Target, a haloacid dehalogenase superfamily protein (subfamily IA, variant 3) from Actinomycetes: MPTRALVFDFDGTLADTESAVLRSWRELFREHGVELPMEAWYAVIGTQHTTPAMFALLAEHVPDVDPEALRPRTRARVFELLETLGPREGVRSYLDAAKDLGLALAVASSSSGAWVRPHLDRLGLAGYFDAVLTGDRHRAKPDPDLYLAALDALGTRAEETIAFEDTPHGVTAAKAAGLTCVAVPNAITERLDFGQADVVLPSFTAKPLEALLTRRAAPPAGPGTAAGL

Starting design, a 79-residue minibinder: DYEPDFDDYINVYYYVKRVYKRLRKELLEDNPDDDPNSPEFIEELKNLFRDRNKDVFGDEYPLYEDLLDSLFDYFVANQ

In silico complex, binder last:
Amino acid sequence: MPTRALVFDFDGTLADTESAVLRSWRELFREHGVELPMEAWYAVIGTQHTTPAMFALLAEHVPDVDPEALRPRTRARVFELLETLGPREGVRSYLDAAKDLGLALAVASSSSGAWVRPHLDRLGLAGYFDAVLTGDRHRAKPDPDLYLAALDALGTRAEETIAFEDTPHGVTAAKAAGLTCVAVPNAITERLDFGQADVVLPSFTAKPLEALLTRRAAPPAGPGTAAGL
Amino acid sequence: DYEPDFDDYINVYYYVKRVYKRLRKELLEDNPDDDPNSPEFIEELKNLFRDRNKDVFGDEYPLYEDLLDSLFDYFVANQ
């Protein structure tokens, strides 16, 4: 089946927002004399409950912590760190190539629209996307809801659509919706298990979109080629 | 129906802070003799801001319309 649409996860996939969030929390913990345990971070990455989990963990070590007093500071720090961050390397080239090929494009994110949409605008990426699906209207990954909603919004079938993801739970969501899923891990997620993904790329610069799509769109080998197998 | 939470309002605050400053700078660059404190300039800036917000927030714009307008007025008053 020829590819007609691409659906991108946002956090960690289009932009490395997770590094900024992690750095903000690590700095806050160190201000209180505590090193953030990375296994605690991995337990919450990609969930909707990161902020309350991090404050609960900090309070176990620093009983005098007042989350309401600290929450605006940690959020302000995240935005400060993100102000200088662009899209992940190779992302813009992928989106340009997709537009040149006439592919429909969507974002499917477990994060709220108030997070995703302003960042797409800041990054200069918003104009690429025909649809933006967010967690304020849909169930979070690994539930397939976001990807099913993306298919509906684009008017495309799952077998015509490729998802791009940086986490195993995102891959699970895309596969449960019936999409082909390309995992493009980042420095935080690269150690995780991507065995469910159809393709794993180390980066968006590792293979141009056209080469990826040529393999997917190629018809079954002709009689001479099949005989060589 | 989705109800915005505290983090959503903080995220919208930082969006407005960035976009207000950017649009104001751009409008002044396009109209260097204008008074940026005049009612005419502020009205044009608010129209550009609202157009940008509809574009950015899409079908979620109604959820944030009043907050966005209030934050615009806040930044005008506190620049």
């Amino acid at each position: 089946m020829p590819t007609r649409a691409l659906v991108f996860d946002f956090d960690g996939t289009l932009a490395d927002t997770e590094s900024a969030v992690l750095r903000s929390w690590r700095e806050l913990f160190r201000e209180h004399g505590v090193e953030l345990p990375m296994e605690a971070w991995y337990a919450v990455i990609g969930t909707q409950h990161t902020t309350p989990a991090m404050f609960a963990l900090l309070a176990e070590h620093v009983p005098d912590v007042d989350p309401e007093a600290l929450r605006p500071r940690t959020r302000a720090r995240v935005f400060e760190l993100l102000e200088t961050l662009g899209p992940r390397e190779g992302v813009r080239s992928y989106l340009d190539a997709a537009k040149d090929l006439g592919l429909a494009l969507a974002v499917a994110s477990s994060s709220s629209g108030a997070w995703v949409r302003p960042h797409l605008d800041r990054l200069g990426l918003a104009g690429y996307f025909d649809a933006v699906l967010t967690g304020d209207r849909h169930r979070a990954k690994p539930d397939p809801d976001l990807y099913l909603a993306a298919l509906d919004a684009l008017g495309t079938r799952a077998e015509e659509t490729i998802a791009f993801e940086d986490t195993p739970h995102g891959v699970t969501a895309a596969k449960a919706a019936g999409l082909t899923c390309v995992a493009v891990p980042n420095a935080i997620t690269e150690r995780l298990d991507f065995g469910q993904a159809d393709v794993v790329l180390p980066s968006f610069t590792a293979k141009p979109l056209e080469a990826l799509l040529t393999r997917r769109a190629a018809p079954p080998a002709g009689p001479g080629t099949a005989a060589g197998l | 129906d989705y109800e915005p939470d505290f983090d959503d309002y903080i995220n919208v605050y930082y969006y407005v802070k960035r976009v207000y400053k950017r649009l104001r700078k751009e409008l002044l660059e396009d109209n260097p003799d204008d008074d940026p404190n005049s009612p005419e300039f502020i009205e044009e800036l608010k129209n550009l801001f609202r157009d940008r917000n509809k574009d950015v927030f899409g079908d979620e714009y109604p959820l944030y319309e009043d907050l966005l307008d209030s934050l615009f007025d806040y930044f005008v008053a506190n620049q």

The site is largely helical. The target's R71, R75, A76 and F79 meet the binder's first helix, which also reaches the stretch from S112 to R122. The binder's second helix and the following loop face the target's R117 and D121, near a target loop carrying T134, D136 and R137.

All structures and binding effects here are computed, and none has been tested experimentally. Each round modifies the parent, the best design so far.

## Round 1: Y2G, D7N, V56S

Predicted affinity after Y2G, D7N and V56S stands far below the parent's. In the parent, Y2 rests against the target's D136, D7 forms a salt bridge with R71, and V56 lies against R117 and D121. Losing that charge and packing may matter, but the variant cannot be placed reliably.

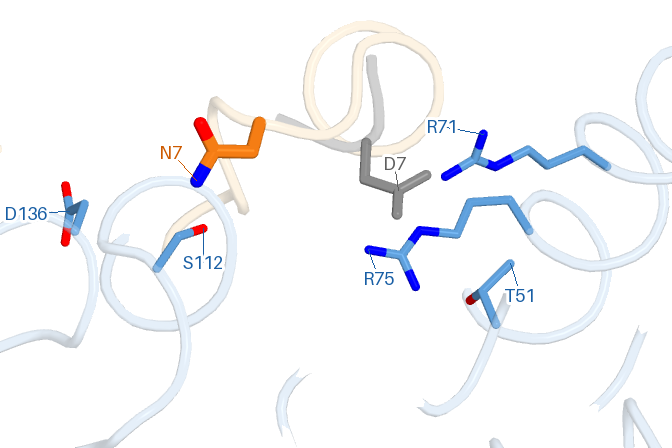
D7N overlaid on the parent's pose near target R71 and R75, with the old side chain gray, the new one orange and target residues blue. Throughout, dashed lines are the polar contacts of just the one model drawn; the discussion ignores those that don't recur across predictions.

## Round 2: F6L, R52L, E60K

With F6L, R52L and E60K, the binder is predicted to bind much more weakly. No dependable pose emerges. Leucine cannot replace R52's salt bridge to the target's D121, a plausible cost, although F6's contact with R71 and the charge beside D136 may also be involved.

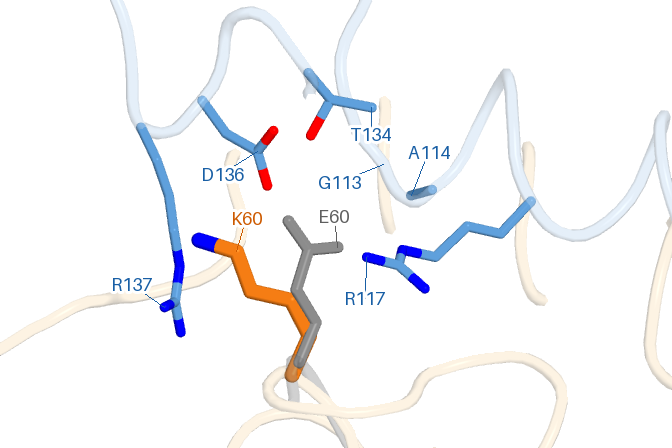
E60K overlaid on the parent's pose near target R117, D136 and R137.

## Round 3: D8N, F57W, D59A

The D8N, F57W, D59A variant loses a great deal of predicted affinity. N8 keeps the hydrogen bond to the target's S112, and W57 spreads onto G113, A114 and R117, but A59 gives up the salt bridge to R117. The binder's N11 also changes partners. The wider aromatic contact apparently does not offset the other changes.

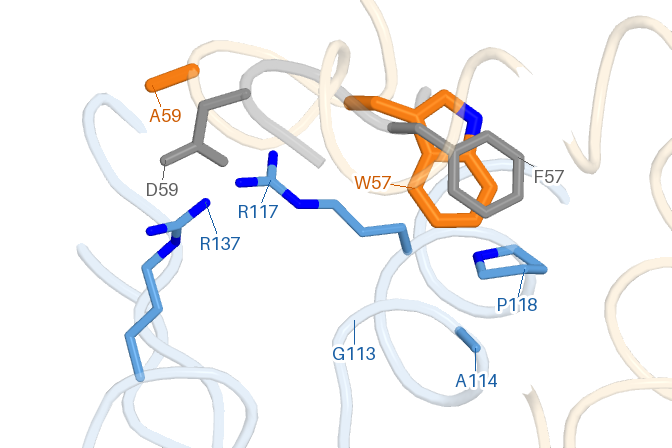
F57W and D59A with target G113, A114, R117 and P118.

## Round 4: F57M

F57M is expected to make a looser binder. Methionine preserves the backbone hydrogen bond to the target's R117 and the contact with P118, yet the binder's D59 loses its salt bridge to R117. The phenyl ring may help position this loop better than a flexible chain does.

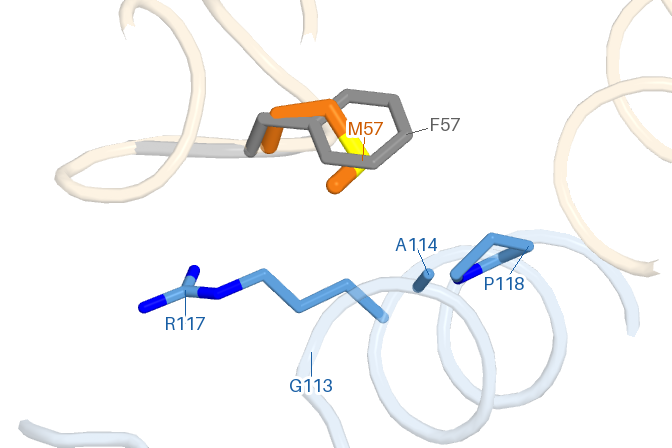
F57M beside target R117 and P118.

## Round 5: G58P

The sequence containing G58P binds far more loosely in the prediction. G58 only grazes the target's R117, and the variant has no trustworthy placement. The loop may need a backbone shape that glycine allows and proline forbids.

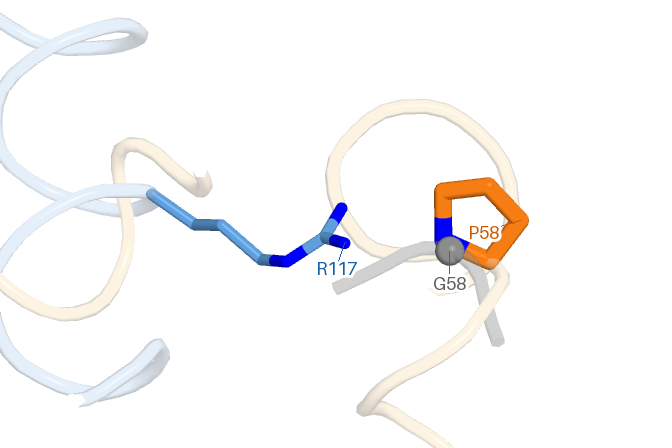
G58P overlaid on the parent's pose beside target R117.

## Round 6: D7E, Y14M, E60D

Placed in the parent, D7E, Y14M and E60D shift modelled binding unfavorably. E7 moves its salt bridge from the target's R71 to R75, and M14 trades A76 and F79 for E83. D60 gains salt bridges to R117 and R137 and a hydrogen bond to T134, but remains near the negative D136. The disturbed first-helix contacts may outweigh those gains.

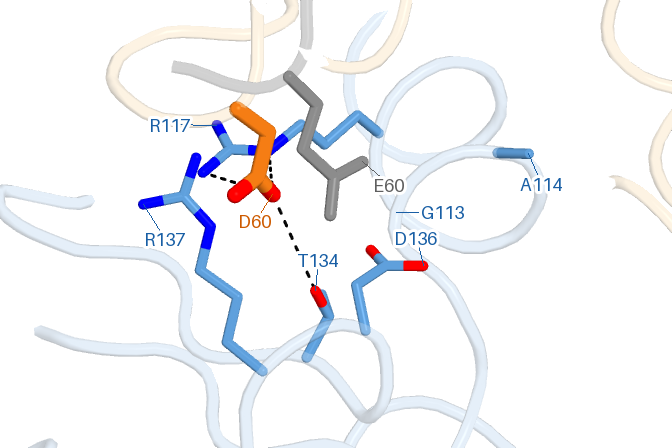
E60D among target R117, T134, D136 and R137.

## Round 7: V56F

Computed affinity after V56F falls far below the parent's. Valine fits against the target's R117 and D121, which also pair with the binder's D59, R18 and R52. A phenyl ring could crowd that network, though the variant's pose is too uncertain to show this.

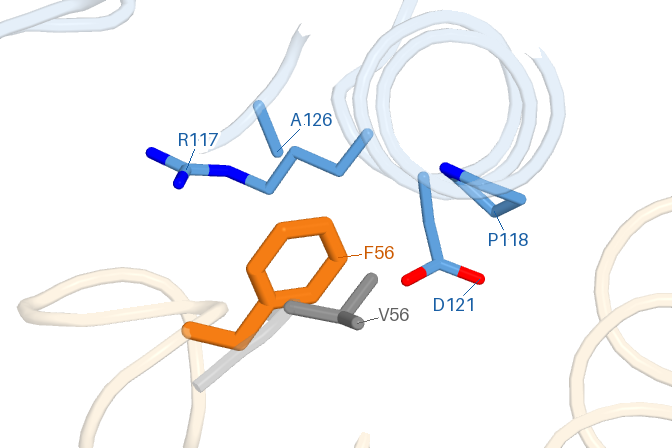
V56F with target R117, P118 and D121.

## Round 8: D59Q

With D59Q, predicted binding is much weaker. Neutral glutamine cannot form D59's salt bridge to the target's R117, and no convincing complex results. Aspartate therefore seems important here, at least in this parent.

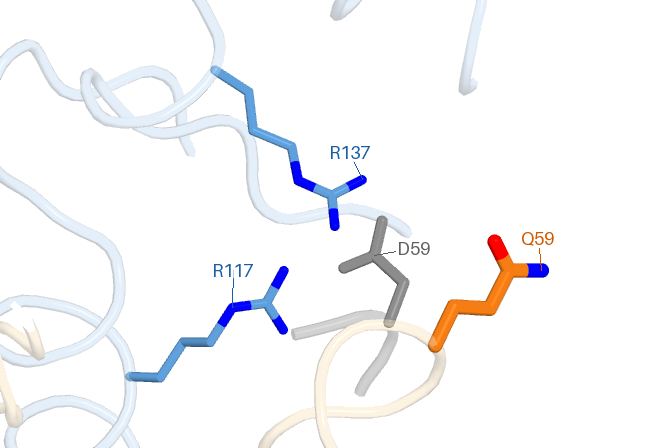
D59Q overlaid on the parent's pose near target R117 and R137.

## Round 9: D8E, V56I, E60K

The D8E, V56I, E60K variant suffers a large loss of predicted affinity. The swaps enlarge the side chains meeting the target's S112 and D121, and reverse the charge near D136. Lysine might suit D136 yet be repelled by R117 and R137, but without a reliable pose the cause stays open.

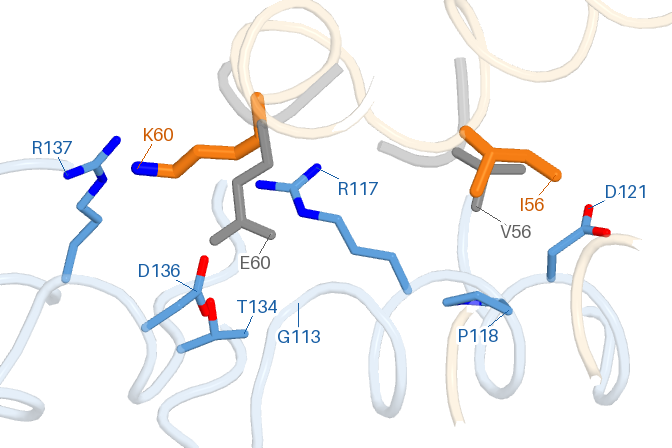
V56I and E60K with target R117, D121, D136 and R137.

## Round 10: D8L, V56T, Y64I

D8L, V56T and Y64I are expected to loosen binding greatly. Leucine's side chain cannot hydrogen-bond to the target's S112, threonine adds polarity where valine met R117 and D121, and isoleucine removes the ring resting on A114. Any of these could contribute, and the new contacts are unresolved.

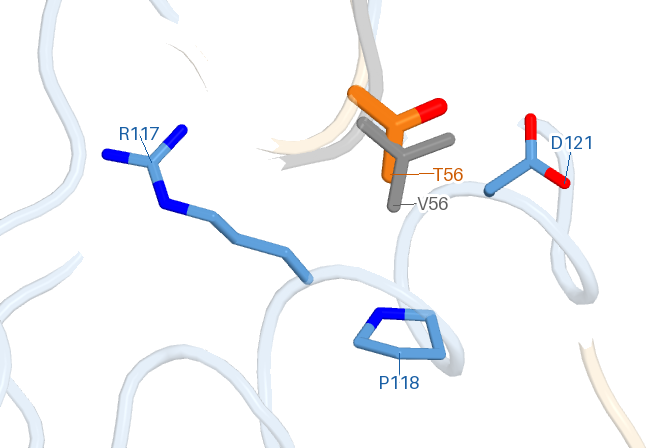
V56T with target R117, P118 and D121.

## Round 11: I10D

The sequence containing I10D is modelled as binding far more loosely. I10 lies against the target's R75, and aspartate yields no credible pose despite its complementary charge. This position probably needs nonpolar contact along the arginine side chain.

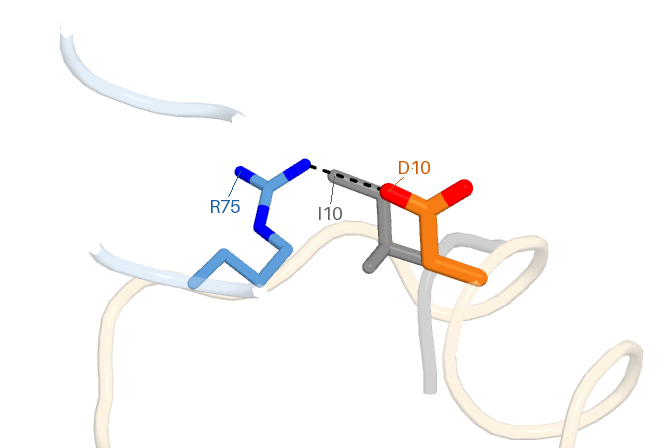
I10D beside target R75.

## Round 12: D34A, E60N, L63I

Together, D34A, E60N and L63I shift predicted binding favorably, and all three carry forward into the new parent. E60 held a negative charge near the target's D136, whereas N60 hydrogen-bonds to R117, T134 and D136. I63 settles against D136 and R137, where leucine made no lasting contact, and the binder's Y64 gains contact with G113 and a hydrogen bond to D136. Position 34 has no stable target contact before or after.

D59's salt bridge to R117 is lost. Relieved repulsion and added packing plausibly compensate, but no single swap can be credited.

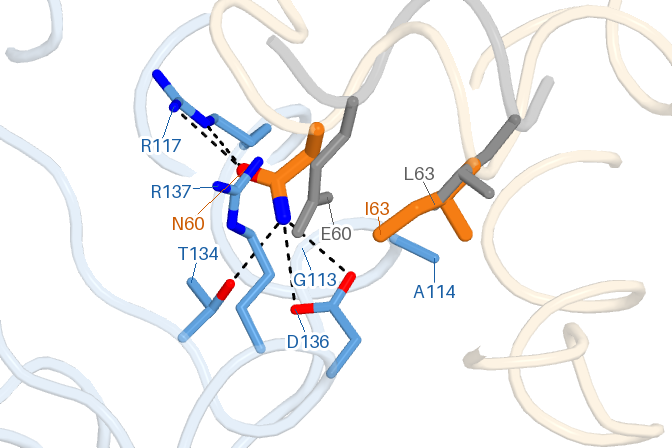
E60N and L63I with target R117, T134, D136 and R137.

## Round 13: D8H, I10S, Y14I

Predicted affinity after D8H, I10S and Y14I stands far below the new parent's. These first-helix positions normally meet the target's S112, R75 and F79, respectively. The variant's placement is uncertain, so disrupted hydrogen bonding and reduced packing are only likely explanations.

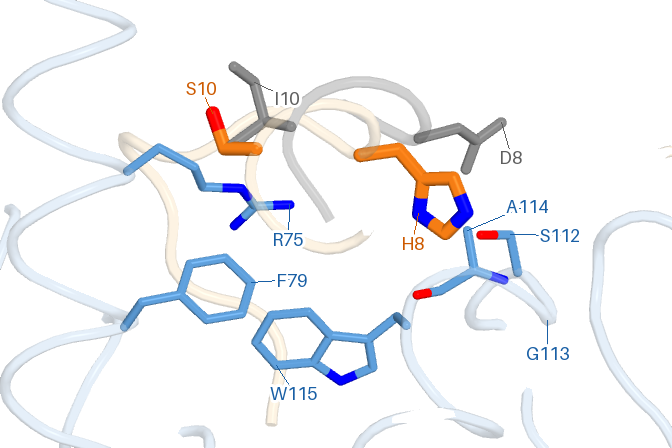
D8H and I10S overlaid on the parent's pose near target R75, F79, S112 and A114.

## Round 14: F6A

With F6A, the binder is predicted to bind more strongly, and it becomes the parent. F6 leaned on the target's R71 and P72, while alanine just brushes R71. The contacts do not explain the gain. Alanine may favor the helix or relieve crowding.

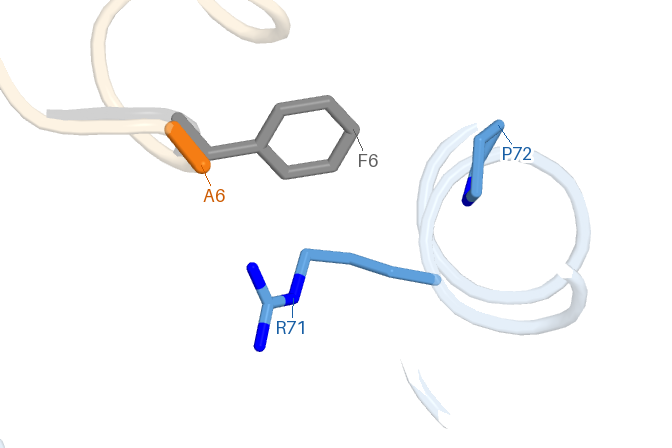
F6A beside target R71 and P72.

## Round 15: N11R, Y15M, N60R

The N11R, Y15M, N60R variant drops sharply in computed affinity. In the parent, N11 nestles against the target's F79, A114 and W115, Y15 covers P118, and N60 bonds to R117, T134 and D136. Arginines may be too long, or too positive for this arginine-rich surface, but there is no firm pose to check.

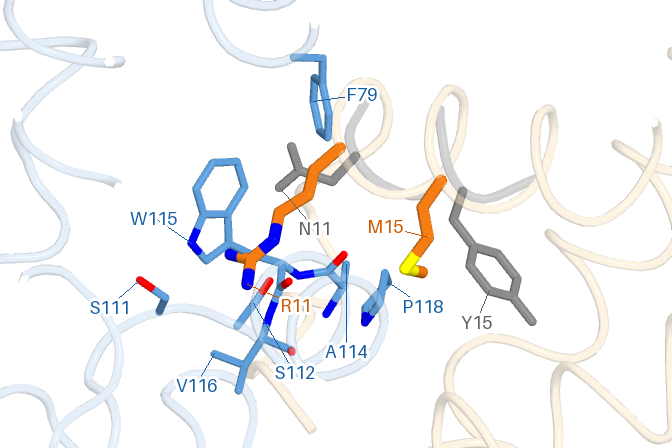
N11R and Y15M overlaid on the parent's pose near target F79, A114, W115 and P118.

## Round 16: R52Y, F57Y, N60D

R52Y, F57Y and N60D are expected to make a much looser binder. They remove the charge paired with the target's D121, add a hydroxyl near R117 and P118, and return an acid beside D136. Each is a possible liability, and the complex is too poorly defined to say more.

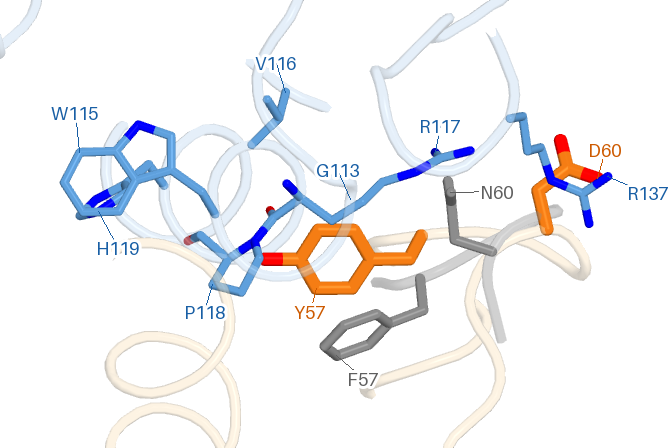
N60D and F57Y overlaid on the parent's pose near target R117, P118 and R137.

## The resulting design

The best design carries F6A, D34A, E60N and L63I, and is predicted to bind better than the start, with a confidently modelled interface.

Its sequence: DYEPDADDYINVYYYVKRVYKRLRKELLEDNPDADPNSPEFIEELKNLFRDRNKDVFGDNYPIYEDLLDSLFDYFVANQ

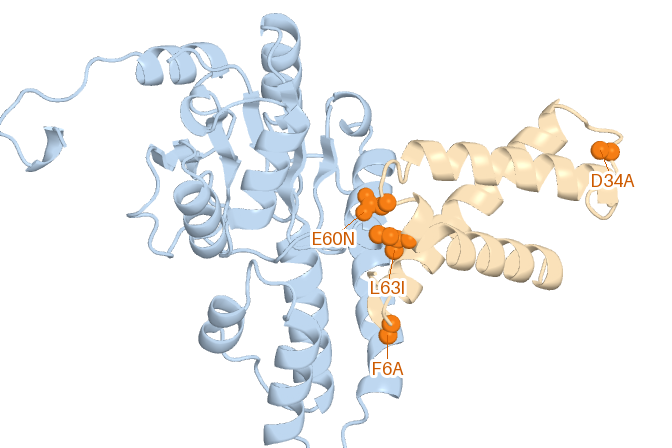
The final complex, with the target pale blue, the binder pale orange and side chains that differ from the start as orange spheres.

## What the target wants

The predictions favor keeping the binder's first-helix contacts: D7 paired with the target's R71 and R75, D8 bonded to S112, nonpolar I10 against R75, compact N11 by W115, and aromatic Y14 and Y15 on F79 and P118. The binder's R18 and R52 supply positive charge to the target's D121. Of these positions, only 10 is tested alone. At binder position 6, alanine is preferred to phenylalanine.

Around the target's R117, single swaps support keeping the binder's compact V56, aromatic F57, flexible G58 and acidic D59, although D59 ends up contacting R137 through a backbone hydrogen bond. Facing the target's T134, D136 and R137, the favored combination is neutral, hydrogen-bonding N60 with nonpolar I63 and aromatic Y64.

In the binder, the predictions disfavor aspartate at 10, a bulky ring at 56, methionine at 57, proline at 58 and glutamine at 59. Every variant introducing a charged residue at 60 also fares worse, though always alongside other swaps.